Side-chain changes in a minibinder against a serine dehydratase-like protein

A binder for this site must cover exposed hydrocarbon on a helical surface while accommodating the charged and polar groups around it. The target was a serine dehydratase-like alpha subunit domain-containing protein from Bacillota, possibly a single domain of it. All structures and binding outcomes described here were computed, not measured.

Target sequence: MNGCELPVVINSGSGNQGITCSIPVIEYAKELKASKEKLYRALALSNLTSIHQKHGIGTLSAYCGAVSAGAGAGAGIAYLTDGSFEAVEHTVVNTLAIVSGIVCDGAKASCAAKIASSVDAAIMGLSMYKDGQAFHGGDGIVMNNIEETIKGISKIGKDGMRETNNEIIKLMVENH

Starting binder, 64 residues: QETLFELFTRALIGEPDPEKTLEELERIIDDFDDDDDDDDDDDDNEEFKEEAREFLEQLRELFQ

Backbone model:
Amino acid sequence: MNGCELPVVINSGSGNQGITCSIPVIEYAKELKASKEKLYRALALSNLTSIHQKHGIGTLSAYCGAVSAGAGAGAGIAYLTDGSFEAVEHTVVNTLAIVSGIVCDGAKASCAAKIASSVDAAIMGLSMYKDGQAFHGGDGIVMNNIEETIKGISKIGKDGMRETNNEIIKLMVENH
Amino acid sequence: QETLFELFTRALIGEPDPEKTLEELERIIDDFDDDDDDDDDDDDNEEFKEEAREFLEQLRELFQ
């Protein structure tokens, strides 16, 4: 690896979420022999999706940022492999449906694993889309489109996890 | 109404000129106003815009 230890970076990427989210997109671009411009567009889509998804949740939520990283990776990978809006949309929705239960407990030791799990869910979500299997409006927390689904998840994370966040803080205080 | 996700995704997928893509993304981010009924805070919008703008500067360097 020309000075890049990608799997190791993912395992230790606690302080640089943008680079960690981008690694799976870069690996897919290499495999597909994508042009540099297509790679840069995939990275833009990945990062803007992650930023957008986490925006509605707020700063004091138990909702784990690894989920946003997985959603972003899924968007970028769907763009690289399919390129349609529908592939991107369904992959992100599938990812969010699979992993939006992951909570943030402040443990750096598990952070990399939560990110890797969310990226694996994104890859599964794209595979589901390719097989004609997508979550639809009415499937649990999935709404009729991606933006309504993101809004619903943001409300869960911001308002719905308030008690979850309080309990996590209590446990962390008790451990120290 | 077109959503933020739809706007930036369609710009990235659909506009072949990278300079026009960046200009459109900047416009989308600058015009963003999450003014819904769910008690969203205007300060949260500003934090989003700052983070997205920082990323767009990095992206601009990547395009040259």
């Amino acid at each position: 690896m020309n000075g890049c230890e990608l799997p190791v970076v993912i395992n230790s990427g606690s302080g640089n979420q943008g680079i960690t989210c981008s690694i799976p997109v870069i690996e897919y671009a290499k495999e597909l022999k994508a042009s540099k411009e297509k790679l840069y567009r995939a990275l833009a889509l990945s990062n803007l999706t992650s930023i957008h998804q986490k925006h509605g949740i707020g700063t004091l939520s138990a909702y784990c940022g690894a989920v946003s990283a997985g959603a972003g990776a899924g968007a970028g990978i769907a763009y690289l492999t399919d390129g349609s809006f529908e592939a991107v949309e369904h992959t992100v929705v599938n990812t969010l449906a699979i992993v939006s239960g992951i909570v943030c407990d402040g443990a750096k030791a598990s952070c990399a694993a939560k990110i890797a799990s969310s990226v694996d869910a994104a890859i599964m979500g794209l595979s589901m889309y390719k097989d004609g299997q997508a979550f639809h409006g009415g499937d649990g927390i999935v709404m009729n489109n991606i933006e309504e689904t993101i809004k619903g998840i943001s409300k869960i994370g911001k308002d719905g996890m308030r008690e979850t966040n309080n309990e996590i803080i209590k446990l962390m205080v008790e451990n120290h | 109404q077109e959503t933020l996700f739809e706007l930036f995704t369609r710009a990235l997928i659909g506009e072949p000129d990278p300079e026009k893509t960046l200009e459109e993304l900047e416009r989308i981010i600058d015009d963003f106003d999450d003014d819904d009924d769910d008690d969203d805070d205007d300060d949260d919008n500003e934090e989003f815009k700052e983070e997205a703008r920082e990323f767009l500067e990095q992206l601009r360097e990547l395009f040259q």

Each mutant was made from, and compared with, the best design so far, called the baseline. Changes always refer to the binder, and the residues they touch belong to the target.

The first mutant combined p.Phe8Glu and p.Phe32Leu. In the binder's first helix, Phe8 lay against target Leu45, Leu48, Thr49 and His52, while loop residue Phe32 met target His55. Introduced together, the changes were predicted to be a large setback for binding. Glu8 only grazed the site and Leu32 made no lasting contact. A carboxylate probably suited the leucine-rich patch poorly, although neither change was tested alone.

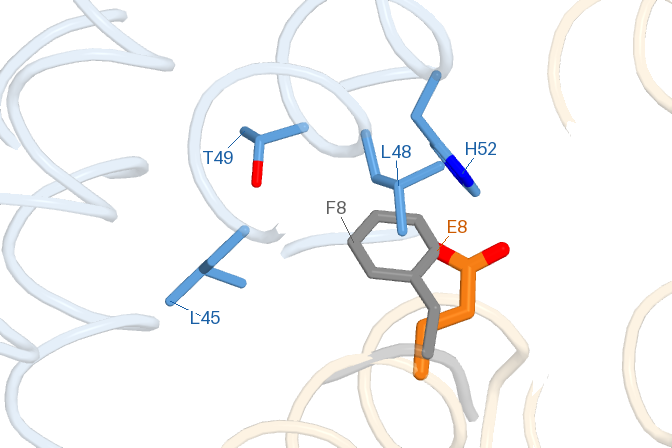
The p.Phe8Glu change beside target Leu45, Leu48, Thr49 and His52, with the old side chain gray, the new one orange and target residues blue. Only one of the repeated predictions is pictured each time, with dashes for its possible hydrogen bonds; the text goes by what most predictions agree on, which may be fewer bonds.

The next mutant carried p.Asp34Glu in a loop and p.Asn45Leu in the third helix, where both original residues brushed target His55. The predicted verdict was an equivalent binder, and the baseline stood. The longer Glu34 hydrogen-bonded to His55, but binder Phe32 lost its contact there, perhaps cancelling any gain.

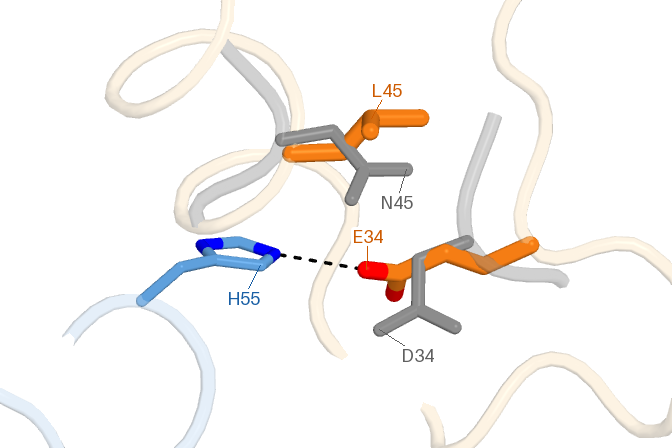
The p.Asp34Glu and p.Asn45Leu changes near target His55.

Another mutant joined p.Leu12His, p.Asp38Asn and p.Leu62Thr. Leu12, in the first helix, touched target Arg41, Ala44 and Leu45. Leu62, in the third, touched target Tyr40, and loop residue Asp38 had no regular partner. The combination was predicted to weaken binding greatly. His12 kept a backbone hydrogen bond to Arg41 but lost Ala44, and Thr62 left Tyr40. Putting polar groups at two hydrophobic contacts may have been costly.

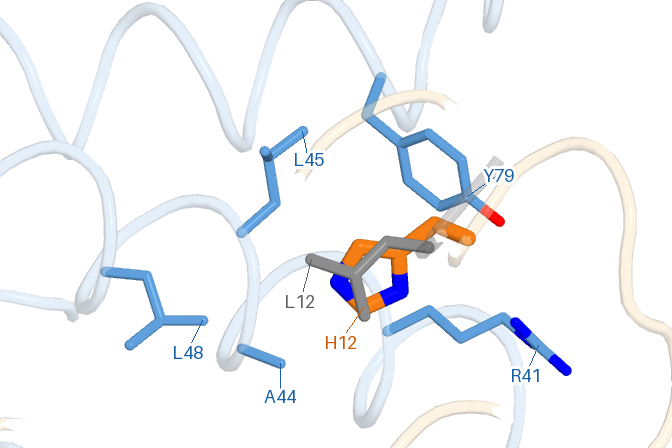
The p.Leu12His change among target Arg41, Ala44, Leu45, Leu48 and Tyr79.

The same two leucines were replaced in p.Leu12Val with p.Leu62Ile. In this binder the pair was predicted to be neutral, and it was not kept. Val12 exchanged target Ala44 for Tyr79, and Ile62 moved to target Val9 and Ile10. Both remained hydrophobic, which plausibly let new contacts replace old ones.

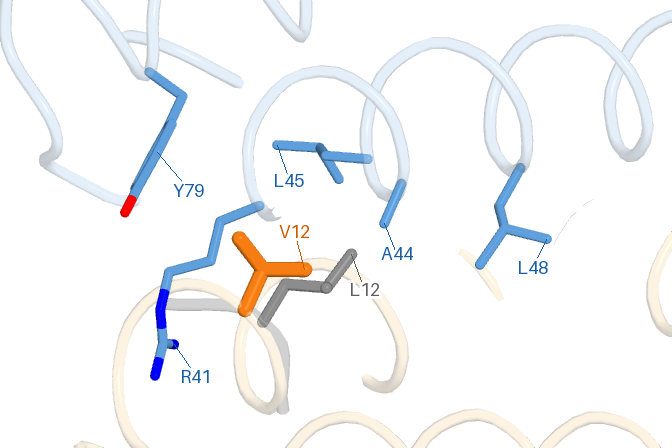
The p.Leu12Val change among target Arg41, Ala44, Leu45, Leu48 and Tyr79.

The changes p.Pro18Val, p.Asp40Leu and p.Asp44Gln followed. Pro18, in the second helix, skimmed target Glu37 and Arg41, loop residue Asp40 had no stable contact, and Asp44, in the third helix, skimmed target His55. The verdict was a predicted improvement, and this mutant became the baseline. Val18 rested against target Glu37, Leu40 against Gly56, and Gln44 hydrogen-bonded to Lys158. Firmer peripheral contacts and less charge in a very acidic stretch could each have helped.

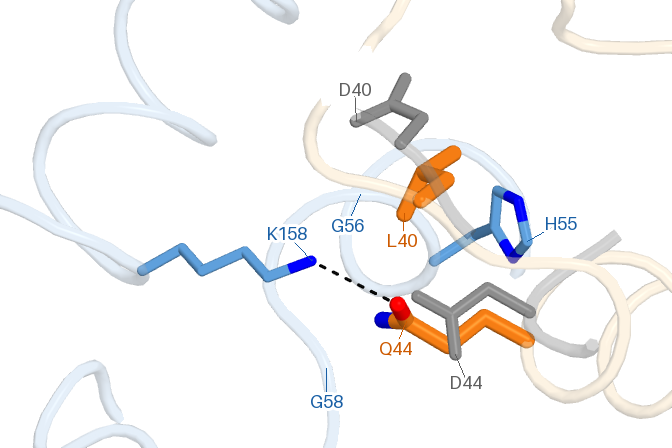
The p.Asp44Gln and p.Asp40Leu changes near target His55, Gly56, Gly58 and Lys158.

On this baseline, p.Leu12Val was paired with p.Asp17Asn. Leu12 still met target Arg41, Ala44 and Leu45, and loop residue Asp17 only approached Arg41. The pair improved predicted binding and was carried forward. Val12 again reached target Tyr79, and binder Val18 gained a backbone hydrogen bond to target Glu37 and contact with Tyr40. Removing a negative charge near Glu37 may have helped. Valine had earlier appeared in a neutral mutant, so it could not be credited alone.

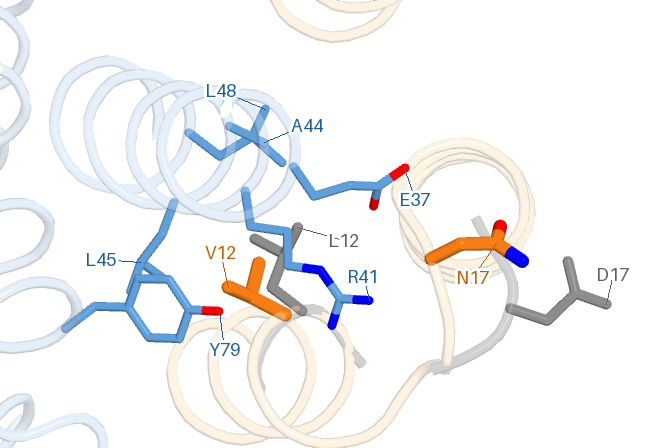
The p.Leu12Val and p.Asp17Asn changes near target Glu37, Arg41, Leu45 and Tyr79.

Next came p.Arg10Lys with p.Glu51Arg. Arg10, in the first helix, touched target Phe85. Glu51, in the third, touched target Ile51, formed a salt bridge with Lys54 and hydrogen-bonded to His55. Introduced here, the changes were neutral for predicted binding and were set aside. Both positions largely disengaged, suggesting that the salt bridge was dispensable or was offset by small gains elsewhere.

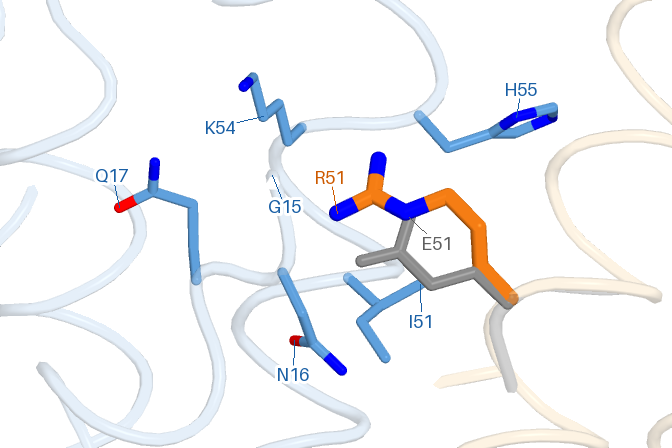
The p.Glu51Arg change near target Ile51, Lys54 and His55.

Arg10 was changed again in p.Arg10Trp, together with p.Phe48Gln. In the third helix, Phe48 lay across target Ile51, His52 and His55. The predicted verdict was a severely impaired binder. The complex could not be modelled reliably, so no new contacts could be assigned. Loss of the ring at position 48 was a plausible cause, but the bulky tryptophan could also have interfered.

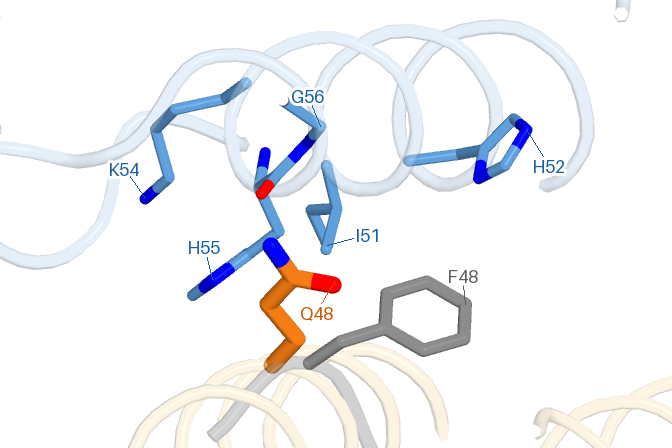
The p.Phe48Gln change, laid onto the earlier design's pose, near target Ile51, His52 and His55.

A third-helix mutant combined p.Glu47Asp and p.Phe55Tyr. Glu47 grazed target His55, while Phe55 contacted target Ala44, Asn47, Leu48 and Ile51. The pair had no appreciable effect on predicted binding and was dropped. Tyr55 hydrogen-bonded to Asn47 and the backbone of target Leu43 but lost Ala44 and Leu48, apparently an even trade of nonpolar for polar contacts.

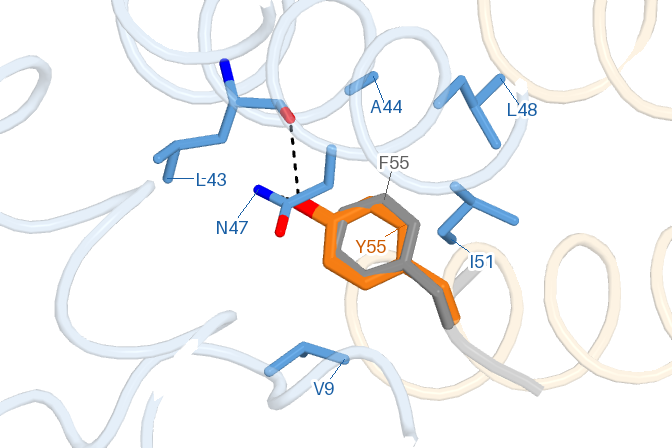
The p.Phe55Tyr change among target Leu43, Ala44, Asn47, Leu48 and Ile51.

The changes p.Phe5Met and p.Phe55Val removed that same ring and another in the first helix, where Phe5 now touched only target Thr49. Together they were a predicted improvement for binding and formed the new baseline. Met5 reached target Thr49, His52, Ile146 and Glu147, with a backbone hydrogen bond to Glu147, while Val55 retained Asn47 and Ile51. Flexible methionine probably fitted this surface better than a rigid ring, although its contribution was not isolated.

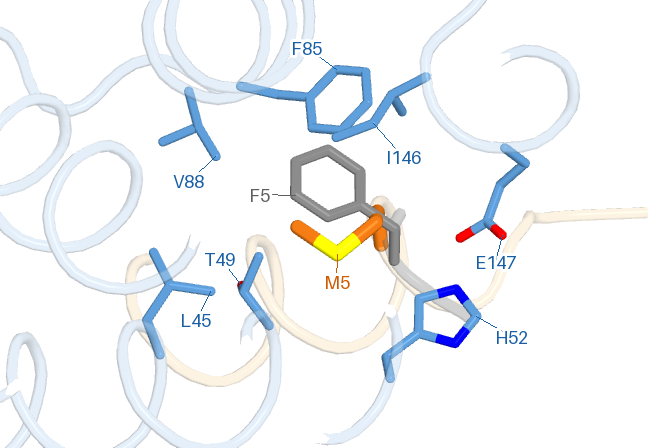
The p.Phe5Met change among target Thr49, His52, Phe85, Ile146 and Glu147.

The following mutant held p.Glu6Val, p.Val12Gln and p.Phe63Trp. Glu6 touched target Phe85, and Val12 touched Arg41, Leu45 and Tyr79. Near the binder's C terminus, Phe63 lay against target Lys36, Glu37 and Tyr40. The verdict was weaker predicted binding. Each replacement kept these neighbours, though Trp63 lost a backbone hydrogen bond to Lys36 and binder Ile13 left Tyr79. An amide at position 12 may have been unfavorable beside Leu45.

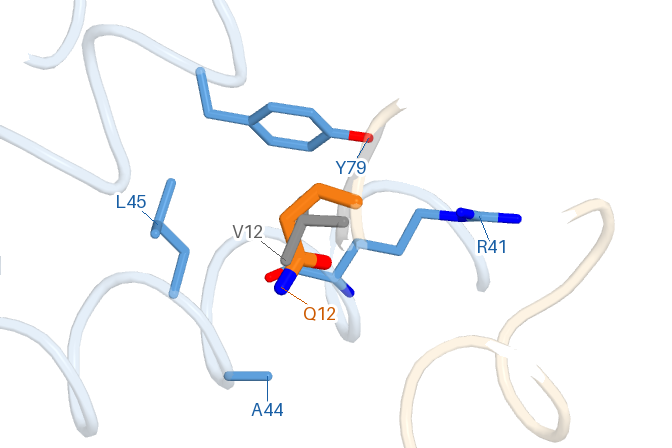
The p.Val12Gln change among target Arg41, Ala44, Leu45 and Tyr79.

Two loop positions received glycine in p.Thr3Gly with p.Asp38Gly. Thr3 rested on target Glu147, and Asp38 had no consistent partner. Predicted binding was essentially unchanged, as was the baseline. Gly3 scarcely reached Glu147, implying that the threonine contributed little.

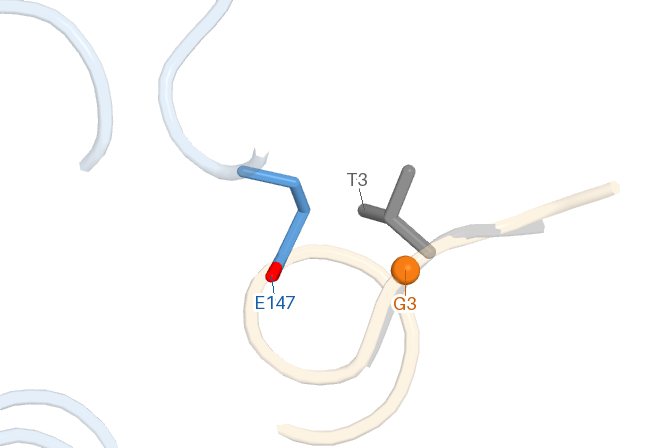
The p.Thr3Gly change beside target Glu147.

The p.Thr3Gly change was also paired with p.Phe63Ala, removing the ring beside target Lys36, Glu37 and Tyr40. In this binder the pair was predicted to be neutral. Ala63 kept only Tyr40, so the wider terminal contact seemed unnecessary.

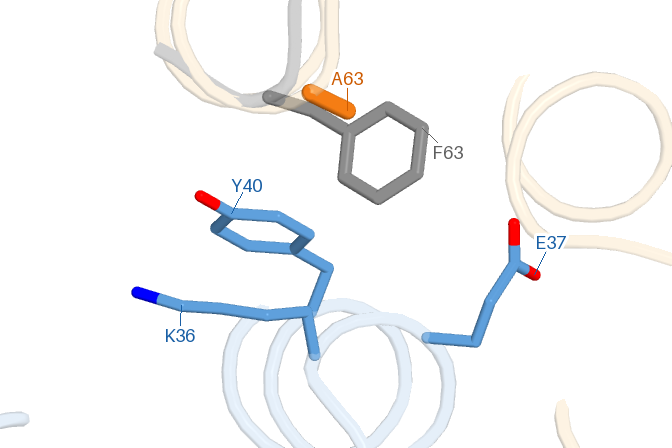
The p.Phe63Ala change near target Lys36, Glu37 and Tyr40.

Another mutant altered that ring through p.Phe63His and reversed the charge beside target Phe85 through p.Glu6Arg. The predicted verdict was again equivalence. Arg6 still touched Phe85, and His63 hydrogen-bonded to target Glu37. Both positions appeared tolerant, and neither change was retained.

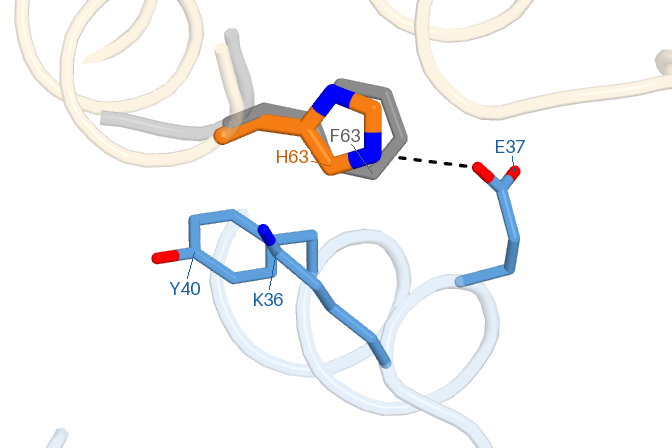
The p.Phe63His change near target Lys36, Glu37 and Tyr40.

The changes p.Leu4Phe, p.Glu6Gly and p.Phe48Leu were then combined. Leu4, in the first helix, met target His52, Glu6 met Phe85, and Phe48 spanned Ile51, His52 and His55. The set weakened predicted binding. Phe4 kept His52, Gly6 nearly lost Phe85, and Leu48 of the binder reached only His55. Reduced coverage at position 48 was a likely cause, though glycine might also have loosened the first helix.

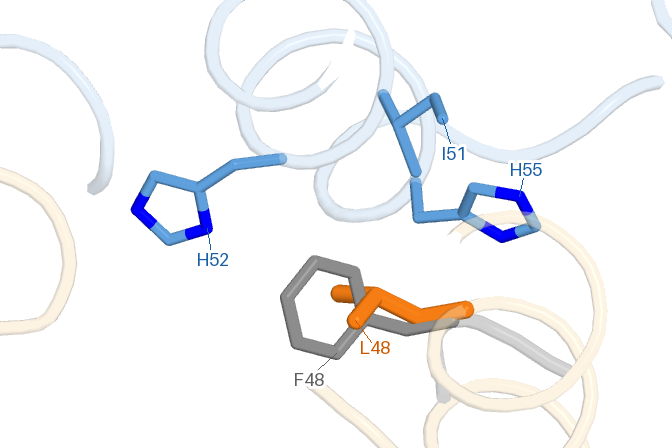
The p.Phe48Leu change near target Ile51, His52 and His55.

In p.Thr3Gly with p.Glu47Gly, the side chains removed had touched target Glu147 and His55, respectively. Introduced into the baseline, the pair was neutral for predicted binding. Both contacts faded, suggesting that neither carried much weight.

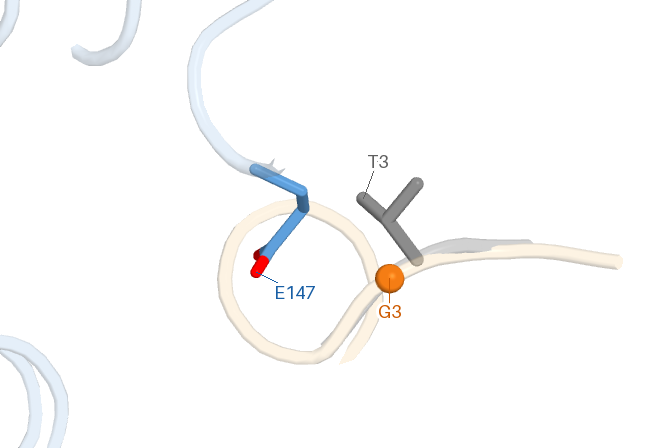
The p.Thr3Gly change and target Glu147.

The next mutant combined p.Val12Gly and p.Leu22Ala. Val12 sat among target Arg41, Leu45 and Tyr79, while Leu22, in the second helix, only brushed target Ala44. The verdict was an impaired binder in the prediction. Gly12 lost Leu45, Tyr79 and the backbone hydrogen bond to Arg41, and binder Pro16 lost its own bond to Arg41. Valine may have steadied this whole segment, although shortening Leu22 could have disturbed the fold.

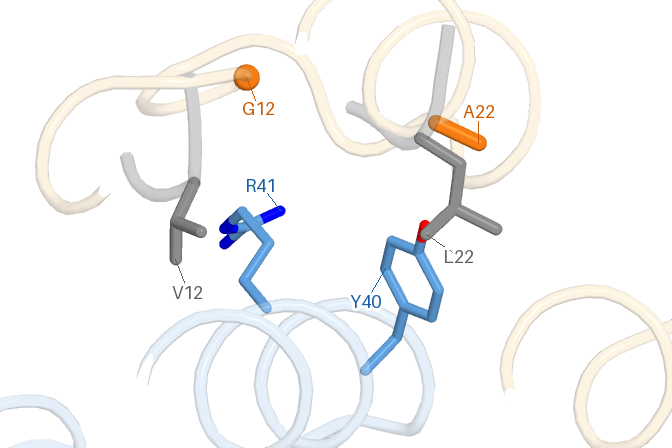
The p.Val12Gly and p.Leu22Ala changes near target Tyr40 and Arg41, with the old binder laid onto the new pose.

A further mutant carried p.Val18His, p.Leu25Phe and p.Glu51Leu. In the second helix, Val18 touched target Glu37 and Tyr40, and Leu25 touched Leu48. Glu51 engaged target Ile51, Lys54 and His55. The combination was predicted to weaken binding. His18 and Phe25 added contacts, while Leu51 kept only Ile51. Since arginine at position 51 had lost the same polar bonds without evident penalty, the contacts did not explain the result.

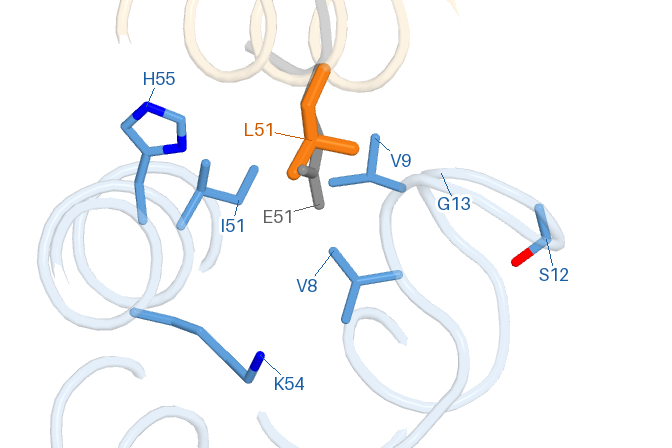
The p.Glu51Leu change near target Ile51, Lys54 and His55.

The p.Thr3Gly change, beside target Glu147, was next joined by p.Glu61Arg at a third-helix position with no settled target contact. The pair was predicted to be neutral and was not kept. Gly3 again made only slight contact and Arg61 found no partner, consistent with two marginal positions.

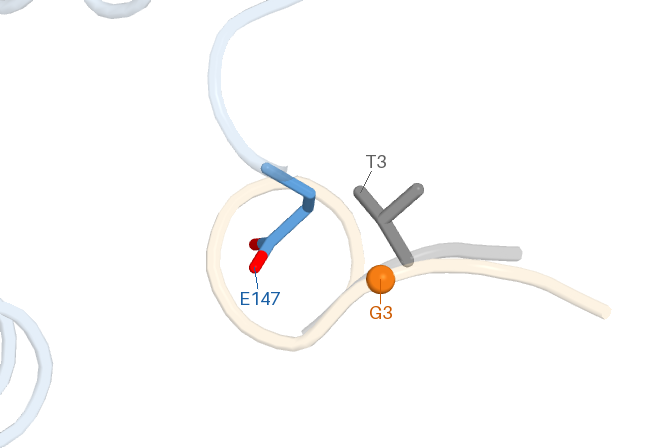
The p.Thr3Gly change next to target Glu147.

The best design overall carried p.Phe5Met, p.Leu12Val, p.Asp17Asn, p.Pro18Val, p.Asp40Leu, p.Asp44Gln and p.Phe55Val. It was predicted to bind far better than the start, with a confidently modelled interface.

Final sequence: QETLMELFTRAVIGEPNVEKTLEELERIIDDFDDDDDDDLDDDQNEEFKEEAREVLEQLRELFQ

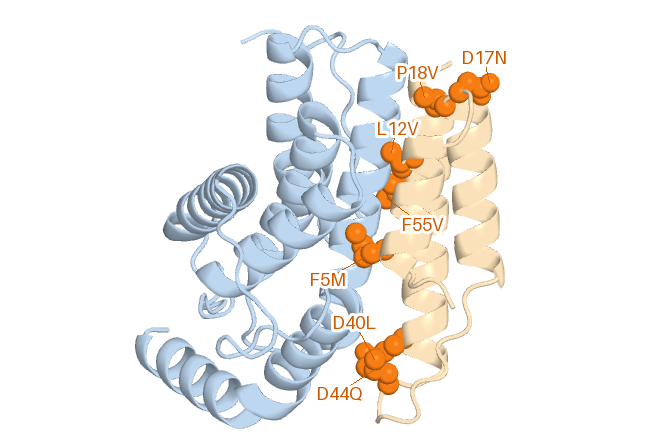
The whole final complex, with the target pale blue, the binder pale orange and side chains differing from the start shown as orange spheres.

Because changes came in groups, the preferences at individual positions remained inferences. The predictions favored a hydrophobic binder face, with phenylalanine at position 8 against target Leu48, valine or leucine at 12 beside Arg41 and Leu45, and phenylalanine at 48 across Ile51, His52 and His55. The best design added flexible methionine at 5, reaching target Ile146 and Glu147, and compact valines at 18 and 55. It also had neutral residues in place of aspartate at 17, 40 and 44, and preserved backbone hydrogen bonds to target Arg41. Binder positions 3, 38, 47, 61 and 63 tolerated varied side chains, and extra peripheral hydrogen bonds did not reliably help. The predictions argued against charge at position 8, polar residues or glycine at 12, and replacing the ring at 48.